# Fitting a nanobody to an archaeal UPF0235 protein

How does a binder satisfy a surface that is part backbone, part oil and part charge? The site on UPF0235 protein DRN28_04125, from Archaea, sets a strand beside helices bearing both nonpolar and charged side chains, with lysine and arginine in nearby loops. Covering the nonpolar parts is generally favorable, but any polar group stripped of water along the way needs a new partner.

The target sequence is: MGRVEVVVKPSGKRSAVTGYDPWRGAFRVEVRAPPVKGRANSEVEEILAELLLVRRASVRVVGGATSRHKVVEVEGLSDEEISSRLKRACGEY

The starting nanobody is: QVQLQESGGGLVQAGGSLRLSCAASGRTFGISAMGWFRQAPGKEREFVAAIHLFTGRTYDADSVKGRFAISRDNAKNTVYLQMNSLKPEDTAVYYCAAWTPLTIDFDPDNADYWGQGTQVTVSS

Structure prediction before any mutation:
């Protein structure tokens, strides 16, 4: 299992990865969901599963459940593979 | 700062094929996704297809699945919409759109750039 850090903007206008923050070592993610009762976490998991081309069930927020700074685990990918795939999908490498 | 220019529209018989192009020019380095919408007279704008430019992942509306295919040529900053087995219901103005963030919802209200549109008319 690999891990990736994200910084989440909840209650936004889109479901998207908006960039990478090299100082935080985290991807910026905007979600439409409000930051209540795990709804933002669910949308983060959905976005990452779609972009990483893995099953939705393979992606889980495991840290920062109530924080905008979150740790996400991905079954079947290493830390490096997660980061590489997301950076490539954003056109950053 | 980015201009999108559609081409390839026209009149075609039902069952025929047409290929649309959308060329992006200007400061295109920030665009991560491009796609197509269509709007028939008196109807709302409808999502047709989209592509993530760096991975090549494509998305199709159910109404065109199996008949239309979006593709890209990044060297030319161009996306294509191959339209096969055309029906009169496909008659619309087709608009190219582009998003700078890596979106998965392709919301037309969040598209950063739009083309002027190209008319596709499918005769019965």
């Amino acid at each position: 299992m690999g891990r990736v850090e994200v910084v989440v903007k909840p209650s936004g206008k889109r479901s998207a990865v908006t960039g990478y923050d090299p100082w935080r070592g985290a991807f910026r993610v905007e979600v439409r969901a409000p930051p209540v009762k795990g709804r933002a976490n669910s949308e983060v998991e959905e976005i990452l599963a779609e972009l990483l081309l893995v099953r939705r069930a393979s992606v889980r927020v495991v840290g920062g459940a109530t924080s905008r700074h979150k740790v996400v685990e991905v079954e079947g990918l290493s830390d490096e593979e997660i980061s590489s795939r997301l950076k490539r999908a954003c056109g950053e490498y | 700062q980015v201009q999108l220019q559609e081409s390839g529209g026209g009149l075609v018989q039902a069952g025929g094929s047409l290929r649309l192009s959308c060329a992006a020019s200007g400061r295109t380095f920030g665009i991560s996704a491009m796609g197509w919408f269509r709007q028939a007279p008196g109807k709302e704008r409808e999502f047709v297809a989209a592509i993530h430019l760096f991975t090549g992942r494509t998305y199709d509306a159910d109404s065109v699945k199996g008949r239309f295919a979006i593709s890209r040529d990044n060297a030319k900053n161009t996306v294509y919409l191959q339209m096969n087995s055309l029906k009169p219901e496909d008659t619309a103005v087709y608009y190219c759109a582009a998003w700078t963030p890596l979106t998965i919802d392709f919301d037309p209200d969040n598209a950063d750039y739009w083309g002027q549109g190209t008319q596709v008319t499918v005769s019965s």

Numbering is sequential along each chain and follows no antibody scheme. Every structure and binding outcome here comes from prediction, and none has been measured.

At the start, the binder's CDR3 loop hydrogen-bonds to the backbone of target S15 and V17 and forms salt bridges with target R32. Its CDR2 loop meets target E50, L53 and the stretch from A89 to G91. Each step edits the parent sequence, meaning the best design so far, and is compared with it.

## 1. Glutamine in CDR3

What happens with P to Q at position 101? Predicted binding is reduced. The proline rests against target R14 and T18, whereas the glutamine variant has no reliable bound structure. Losing a rigid, nonpolar ring for a flexible, polar side chain may be the cause. The parent sequence stays.

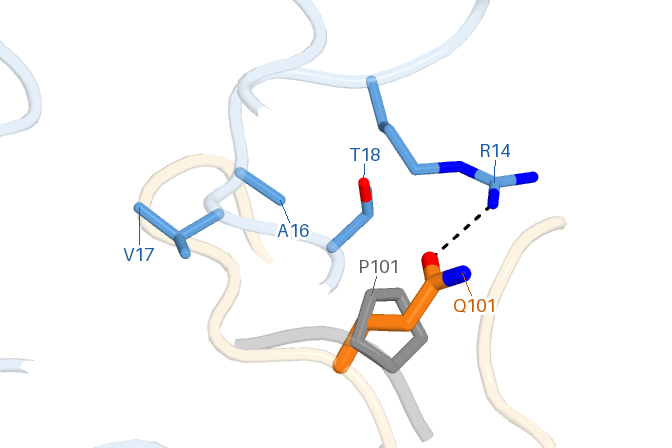
P to Q at position 101, with the old side chain gray, the new one orange and target R14, A16, V17 and T18 blue. In every panel, a dashed line is a polar contact in that particular model; some don't hold up in repeat predictions, and the text doesn't count them.

## 2. From amide to acid

How much does N to D at position 110 matter? The modelled interaction gets much weaker. In CDR3, N110 hydrogen-bonds to the backbone of target K13. Aspartate has nearly the same shape, but its charged side chain cannot donate a hydrogen bond. Either difference might matter, since the variant cannot be placed with confidence. Asparagine is kept.

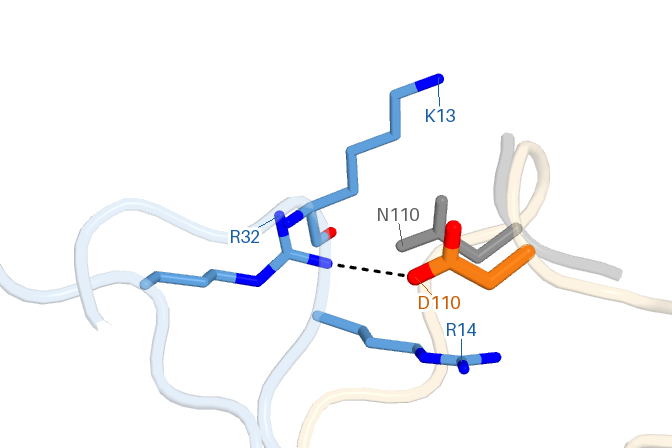
N to D at position 110, near target K13, R14 and R32.

## 3. Along the target strand

What about L to G at position 102 with T to I at position 103? Predicted binding is greatly improved, and this becomes the parent sequence.

Glycine gives up leucine's packing against target L51, A89 and C90 but keeps the backbone hydrogen bond to V17. Isoleucine settles on target A16, which threonine only grazes. Elsewhere, binder I104 gains target E46, binder F54 trades target C90 and G91 for R88, and binder T55 moves from target A89 to L53. Less bulk beside a more nonpolar neighbor may let the loops seat differently, though neither edit can take the credit alone.

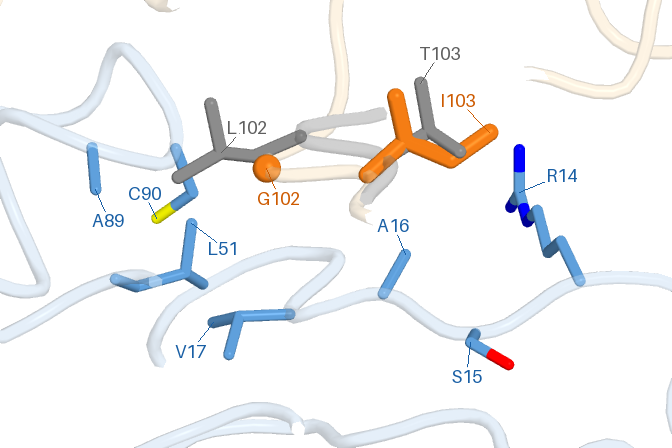
L to G at position 102 and T to I at position 103, with target A16, V17, L51, A89 and C90.

## 4. Edits in CDR1 and CDR3

Where do S to T at position 32 and D to G at position 105 lead? Predicted binding is sharply reduced, and both are dropped. Binder S32 hydrogen-bonds to the backbone of target A89, while binder D105 bonds to the backbone of target S15 and pairs with target R32. The variant has no dependable pose. Removing the carboxylate is a plausible cause, but threonine's extra methyl could contribute.

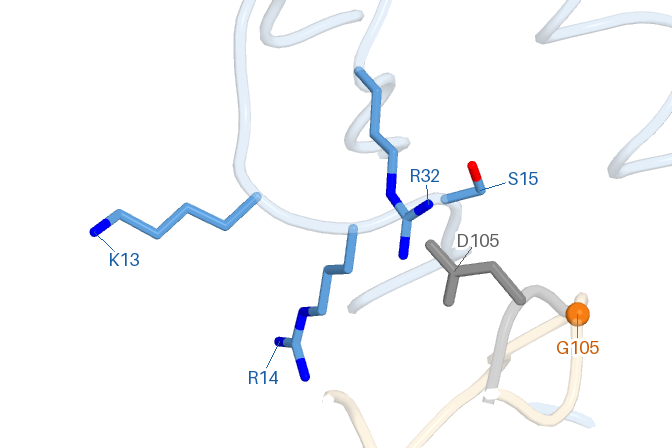
D to G at position 105, beside target K13, R14, S15 and R32.

## 5. Moving bulk between loops

What follows from F to V at position 54 with G to L at position 102? The modelled interaction gets weaker, so the parent sequence stands. In CDR2, phenylalanine lies against target R85 and R88, whereas valine hardly reaches R88 and A89. Leucine regains target L51 and A89, but binder I104 loses target E46. Restoring leucine's packing does not rescue this pair, and either edit may carry the cost.

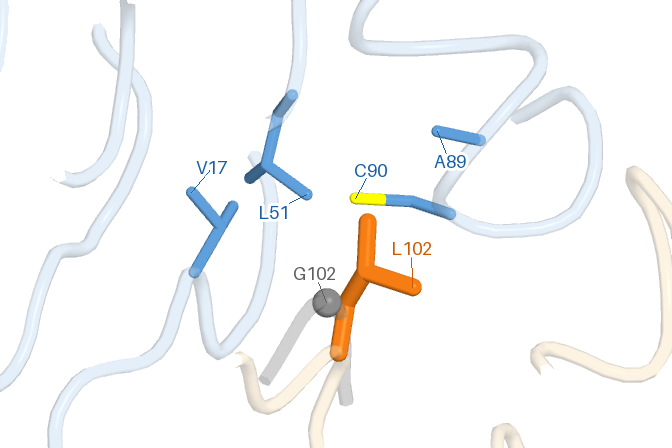
G to L at position 102, among target V17, L51, A89 and C90.

## 6. The aromatic rings of CDR2

How do F to Y at position 54 and Y to I at position 59 fare? Predicted binding is reduced, and neither is kept. The ring at 54 shifts from target R85 and R88 to A89. At 59, isoleucine loses tyrosine's hydrogen bond to target E50 and finds no lasting contact. The shifted ring, the missing bond or both could be responsible.

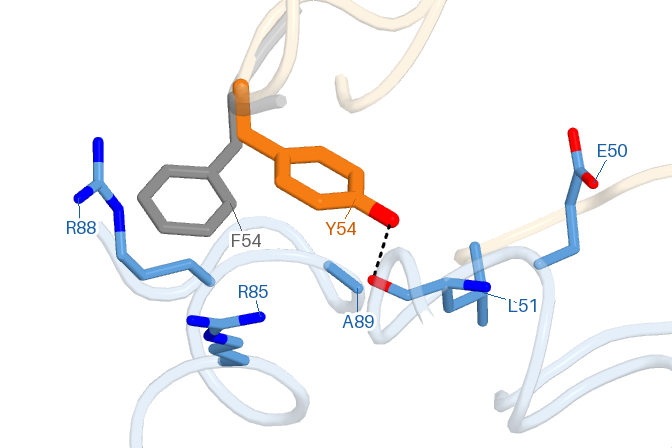
F to Y at position 54, with target E50, L51, R85, R88 and A89.

## 7. An acid and a leucine

What would you expect from Y to D at position 59 with P to L at position 101? The modelled interaction gets weaker, leaving the parent sequence in place. Leucine adds target R14 to proline's contact with T18, although binder D105 stops packing against target R14 and S15. Aspartate loses the hydrogen bond to target E50 and may be repelled by it, so leucine's own effect remains unknown.

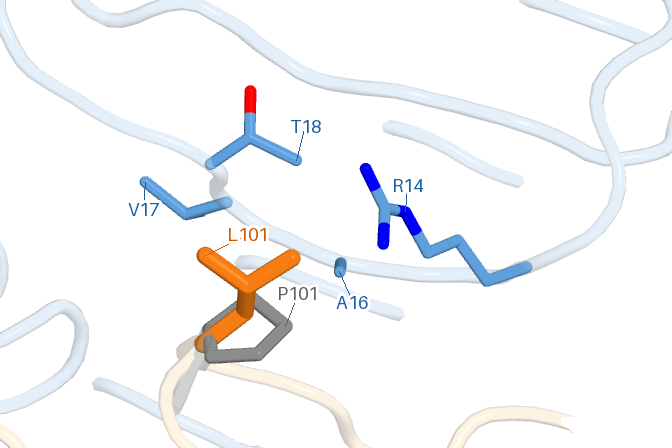
P to L at position 101, near target R14, A16, V17 and T18.

## 8. Longer polar side chains

And I to Q at position 103 with D to E at position 105? Predicted binding is greatly reduced, and the pair is discarded. In the parent sequence, I103 covers target A16, and D105 links the backbone of target S15 with R32. No trustworthy arrangement emerges for the variant. Glutamine may suit alanine's methyl poorly, and glutamate may carry its charge too far.

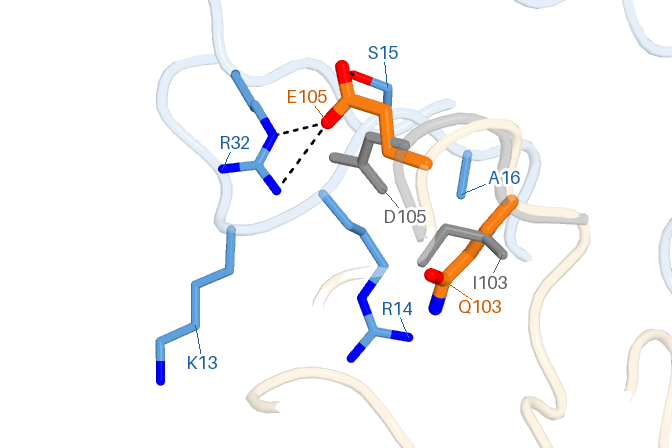
I to Q at position 103 and D to E at position 105, beside target R14, S15, A16 and R32.

## 9. Valine and asparagine

What comes of I to V at position 31 with T to N at position 55? The modelled interaction gets stronger, and both enter the parent sequence. Position 31, in CDR1, has no persistent target contact with either side chain. Position 55, in CDR2, leans on target L53 before and after. Binder F54 gains target A89, which suggests a small adjustment, but the edited residues' own contacts do not explain the gain.

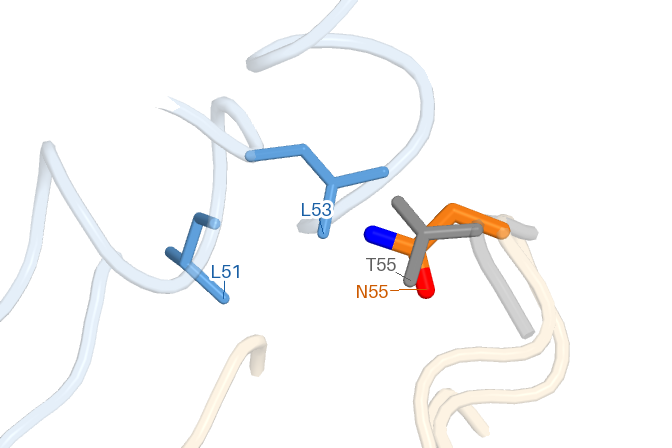
T to N at position 55, next to target L51 and L53.

## 10. Proline in CDR2

What does F to P at position 54 do? Predicted binding is strongly reduced, so phenylalanine stays. It now spans target L51, R88 and A89, with a backbone hydrogen bond to R88. Proline retains only the packing on R88 and may also distort the loop. New contacts from binder F29 to target Y93 and from binder H52 to target L51 do not compensate.

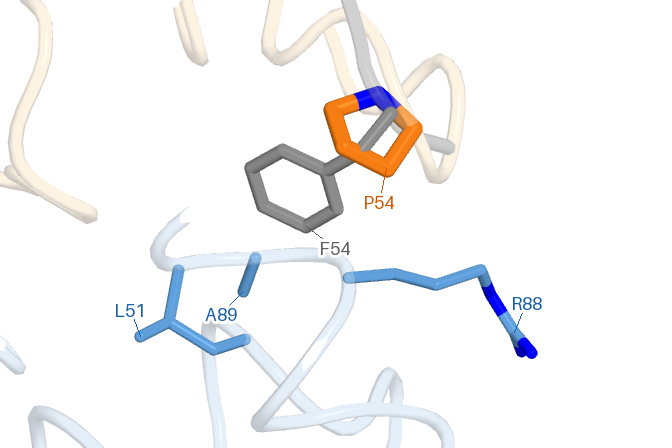
F to P at position 54, against target L51, R88 and A89.

## 11. Changing the charges

How does the complex respond to R to D at position 57 and D to P at position 107? The modelled interaction gets far weaker, and neither edit survives. R57 in CDR2 forms a salt bridge with target E50 and touches L53, while D107 in CDR3 pairs with target R32. The variant's placement is uncertain, but neither replacement can make the original salt bridge, which probably explains the loss.

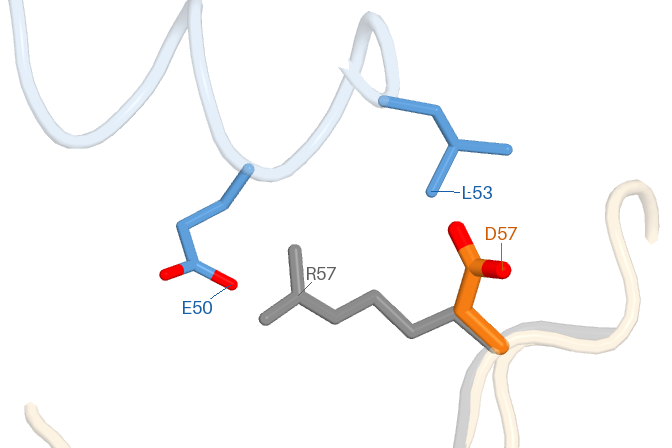
R to D at position 57, with the variant laid onto the earlier design's pose near target E50 and L53.

## 12. Methionines in CDR3

What if we make G to M at position 102 and I to M at position 104? Predicted binding is greatly reduced, and the parent sequence holds. Binder G102 and I104 pair their backbones with target V17 and S15 respectively, and the isoleucine nestles against target E46, I47, E50 and L51. The variant finds no convincing pose. Long, flexible side chains may crowd this close approach at either position.

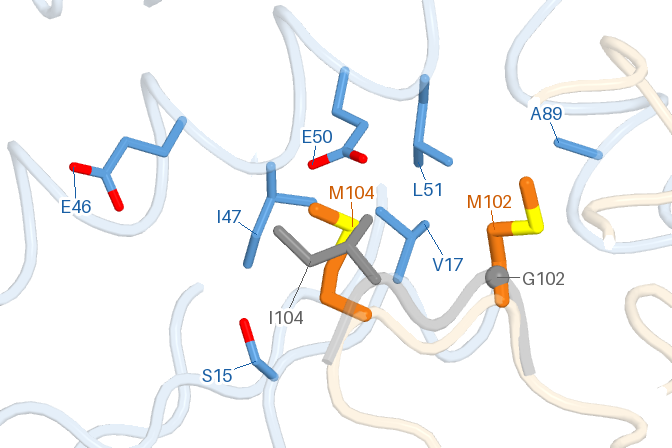
G to M at position 102 and I to M at position 104, among target S15, V17, E46, I47, E50 and L51.

## 13. Isoleucine in CDR2

How does F to I at position 54 compare? The modelled interaction gets much weaker, and the edit is set aside. Isoleucine keeps target R88 within reach but loses L51, A89 and the backbone hydrogen bond. Since this edit comes alone, it suggests that nonpolar character is insufficient and that the ring's reach and flat shape matter.

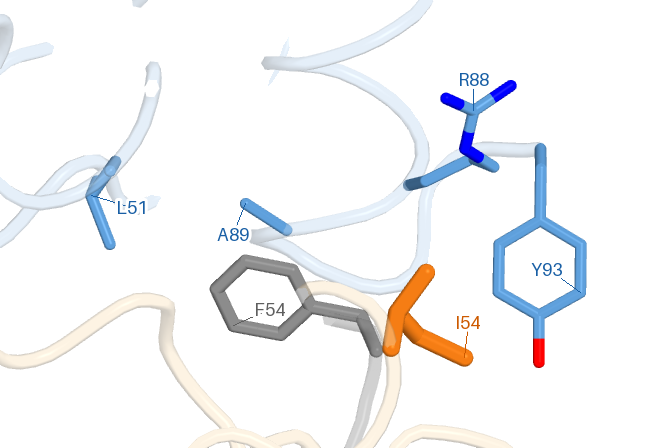
F to I at position 54, with target L51, R88, A89 and Y93.

## 14. An arginine and an isomer

What results from S to R at position 32 with I to L at position 104? Predicted binding is sharply reduced, so both are dropped. In this parent sequence, S32 only brushes target A89, while I104 fits against the target helix bearing I47 and L51. The variant cannot be positioned reliably. Arginine may be too large, or leucine's different branching may spoil the fit.

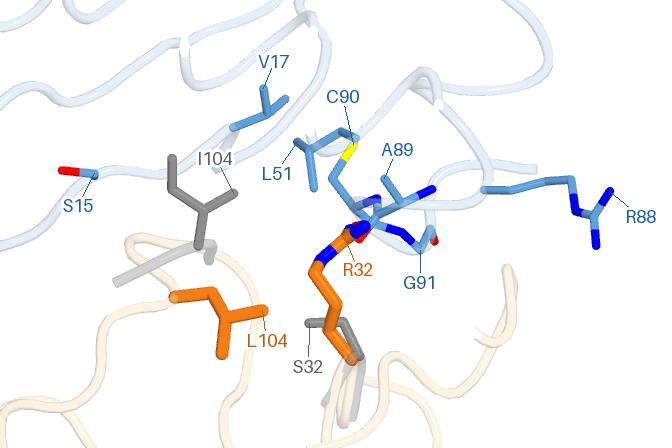
S to R at position 32 and I to L at position 104, laid onto the earlier design's pose near target S15, V17, L51, R88 and A89.

## 15. Beside the target's basic loop

Where do I to Y at position 103 and N to E at position 110 take us? The modelled interaction gets far weaker, and the parent sequence is retained. Binder I103 lies on target R14 and A16, and binder N110 touches target R14 while bonding to the K13 backbone. Both replacements are larger, and glutamate lacks the amide donor, but without a credible pose these remain possible causes only.

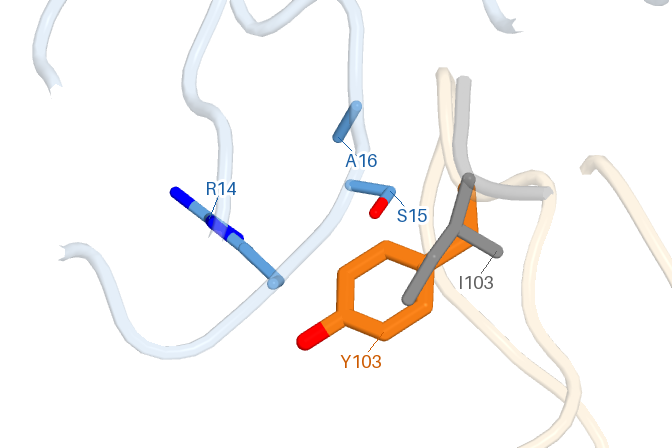
I to Y at position 103, beside target R14, S15 and A16.

## 16. Close chemical relatives

What difference do Y to F at position 59 and I to L at position 103 make? Predicted binding is reduced, and neither is carried forward. Leucine contacts target R14 and A16 just as isoleucine does. Phenylalanine loses the hydrogen bond to target E50 and scarcely meets it. The missing hydroxyl is the likelier cause, although the pair does not isolate it.

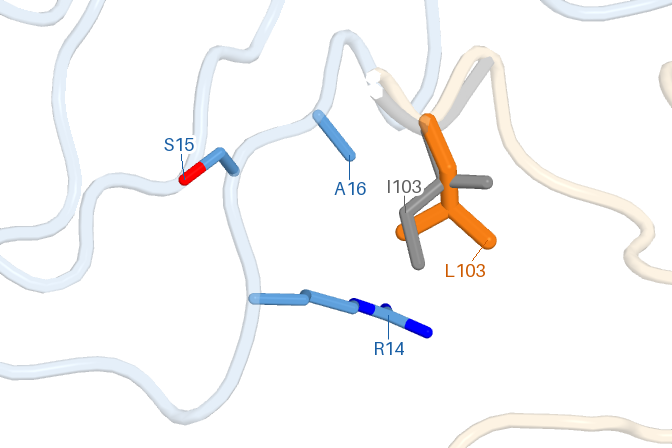
I to L at position 103, beside target R14, S15 and A16.

## 17. Valine in CDR3

What does P to V at position 101 bring? Predicted binding is improved, and valine joins the parent sequence. Proline contacts only target T18 here, whereas valine also reaches R14 and A16. A compact, branched, nonpolar side chain seems to suit this strand surface in a way that glutamine in step 1 does not. The gain comes even though binder N110 loses its hydrogen bond to target K13, so that bond alone may not explain step 2.

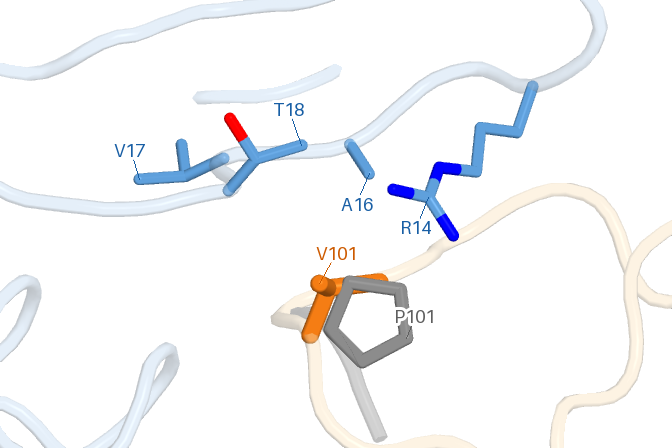
P to V at position 101, with target R14, A16, V17 and T18.

## 18. Acids facing arginines

How do F to D at position 54 and D to E at position 105 turn out? The modelled interaction gets much weaker, and both are discarded.

Aspartate gains a salt bridge with target R88 but loses the ring's contacts with L51 and A89. Glutamate still pairs with target R32 and hydrogen-bonds to S15, but it gives up the bond to the S15 backbone and the packing on R14. Binder G102 also loses a backbone hydrogen bond to target A89. Matching charges apparently cannot make up for the lost fit.

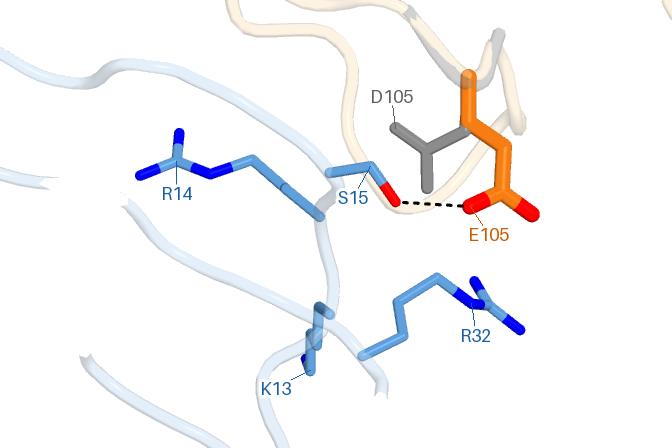
D to E at position 105, near target K13, R14, S15 and R32.

## 19. Aliphatic side chains in CDR2

What happens with F to L at position 54 and Y to I at position 59? Predicted binding is reduced, so the parent sequence stays. Leucine keeps target R88 but exchanges L51 and A89 for Y93, and isoleucine loses the hydrogen bond to target E50. Binder S32 and G102 lose their bonds to target A89, and binder N55 leaves target L53. The disturbance seems to spread beyond the edited residues.

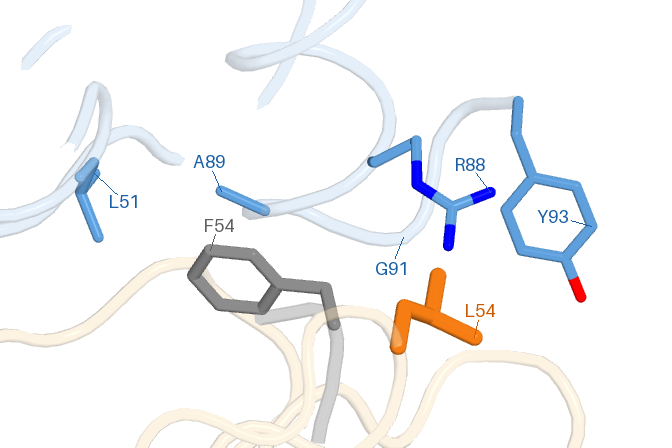
F to L at position 54, among target L51, R88, A89, G91 and Y93.

## What this target wants

The best design overall comes from step 17. It carries I to V at position 31, T to N at position 55, P to V at position 101, L to G at position 102 and T to I at position 103. Its predicted binding is greatly improved over the start, and its interface is modelled with confidence.

Its sequence is: QVQLQESGGGLVQAGGSLRLSCAASGRTFGVSAMGWFRQAPGKEREFVAAIHLFNGRTYDADSVKGRFAISRDNAKNTVYLQMNSLKPEDTAVYYCAAWTVGIIDFDPDNADYWGQGTQVTVSS

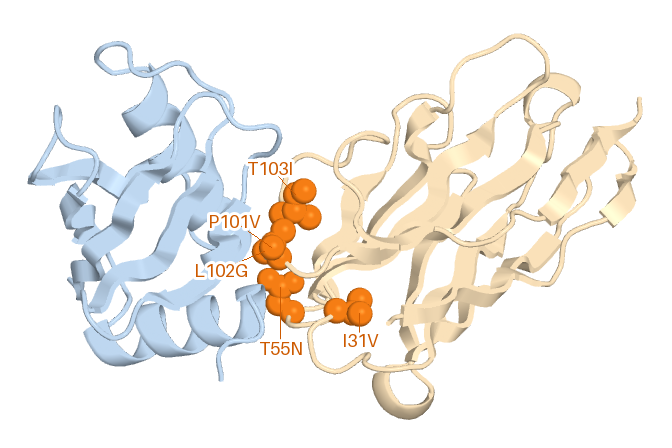
The whole final complex, with the target pale blue, the binder pale orange and side chains that differ from the start as orange spheres.

The predictions favor a CDR3 that lies backbone to backbone with the target, with G102 bonding to target V17 and A89, and I104 to target S15. Branched nonpolar side chains supply the packing: binder V101 and I103 cover target R14 and A16, and binder I104 meets the helix around target I47 and L51. Aspartates answer the positive charges, with binder D105 and D107 facing target R32 and binder D112 facing target R14. Asparagine is preferred to an acid at binder position 110.

In CDR2, the predictions favor phenylalanine at 54, spanning target L51, R88 and A89, along with arginine at 57 and tyrosine at 59 to engage target E50. Binder N55 rests on target L53, and the small S32 of CDR1 bonds to the backbone of target A89.

The clearest things to avoid are proline or isoleucine at 54, glutamine at 101 and aspartate at 110, each tested alone. Paired edits also argue, less firmly, against removing the hydroxyl at 59, adding bulk at 32 or 102, reshaping I104, lengthening D105 or giving up the charges at 57, 105 and 107.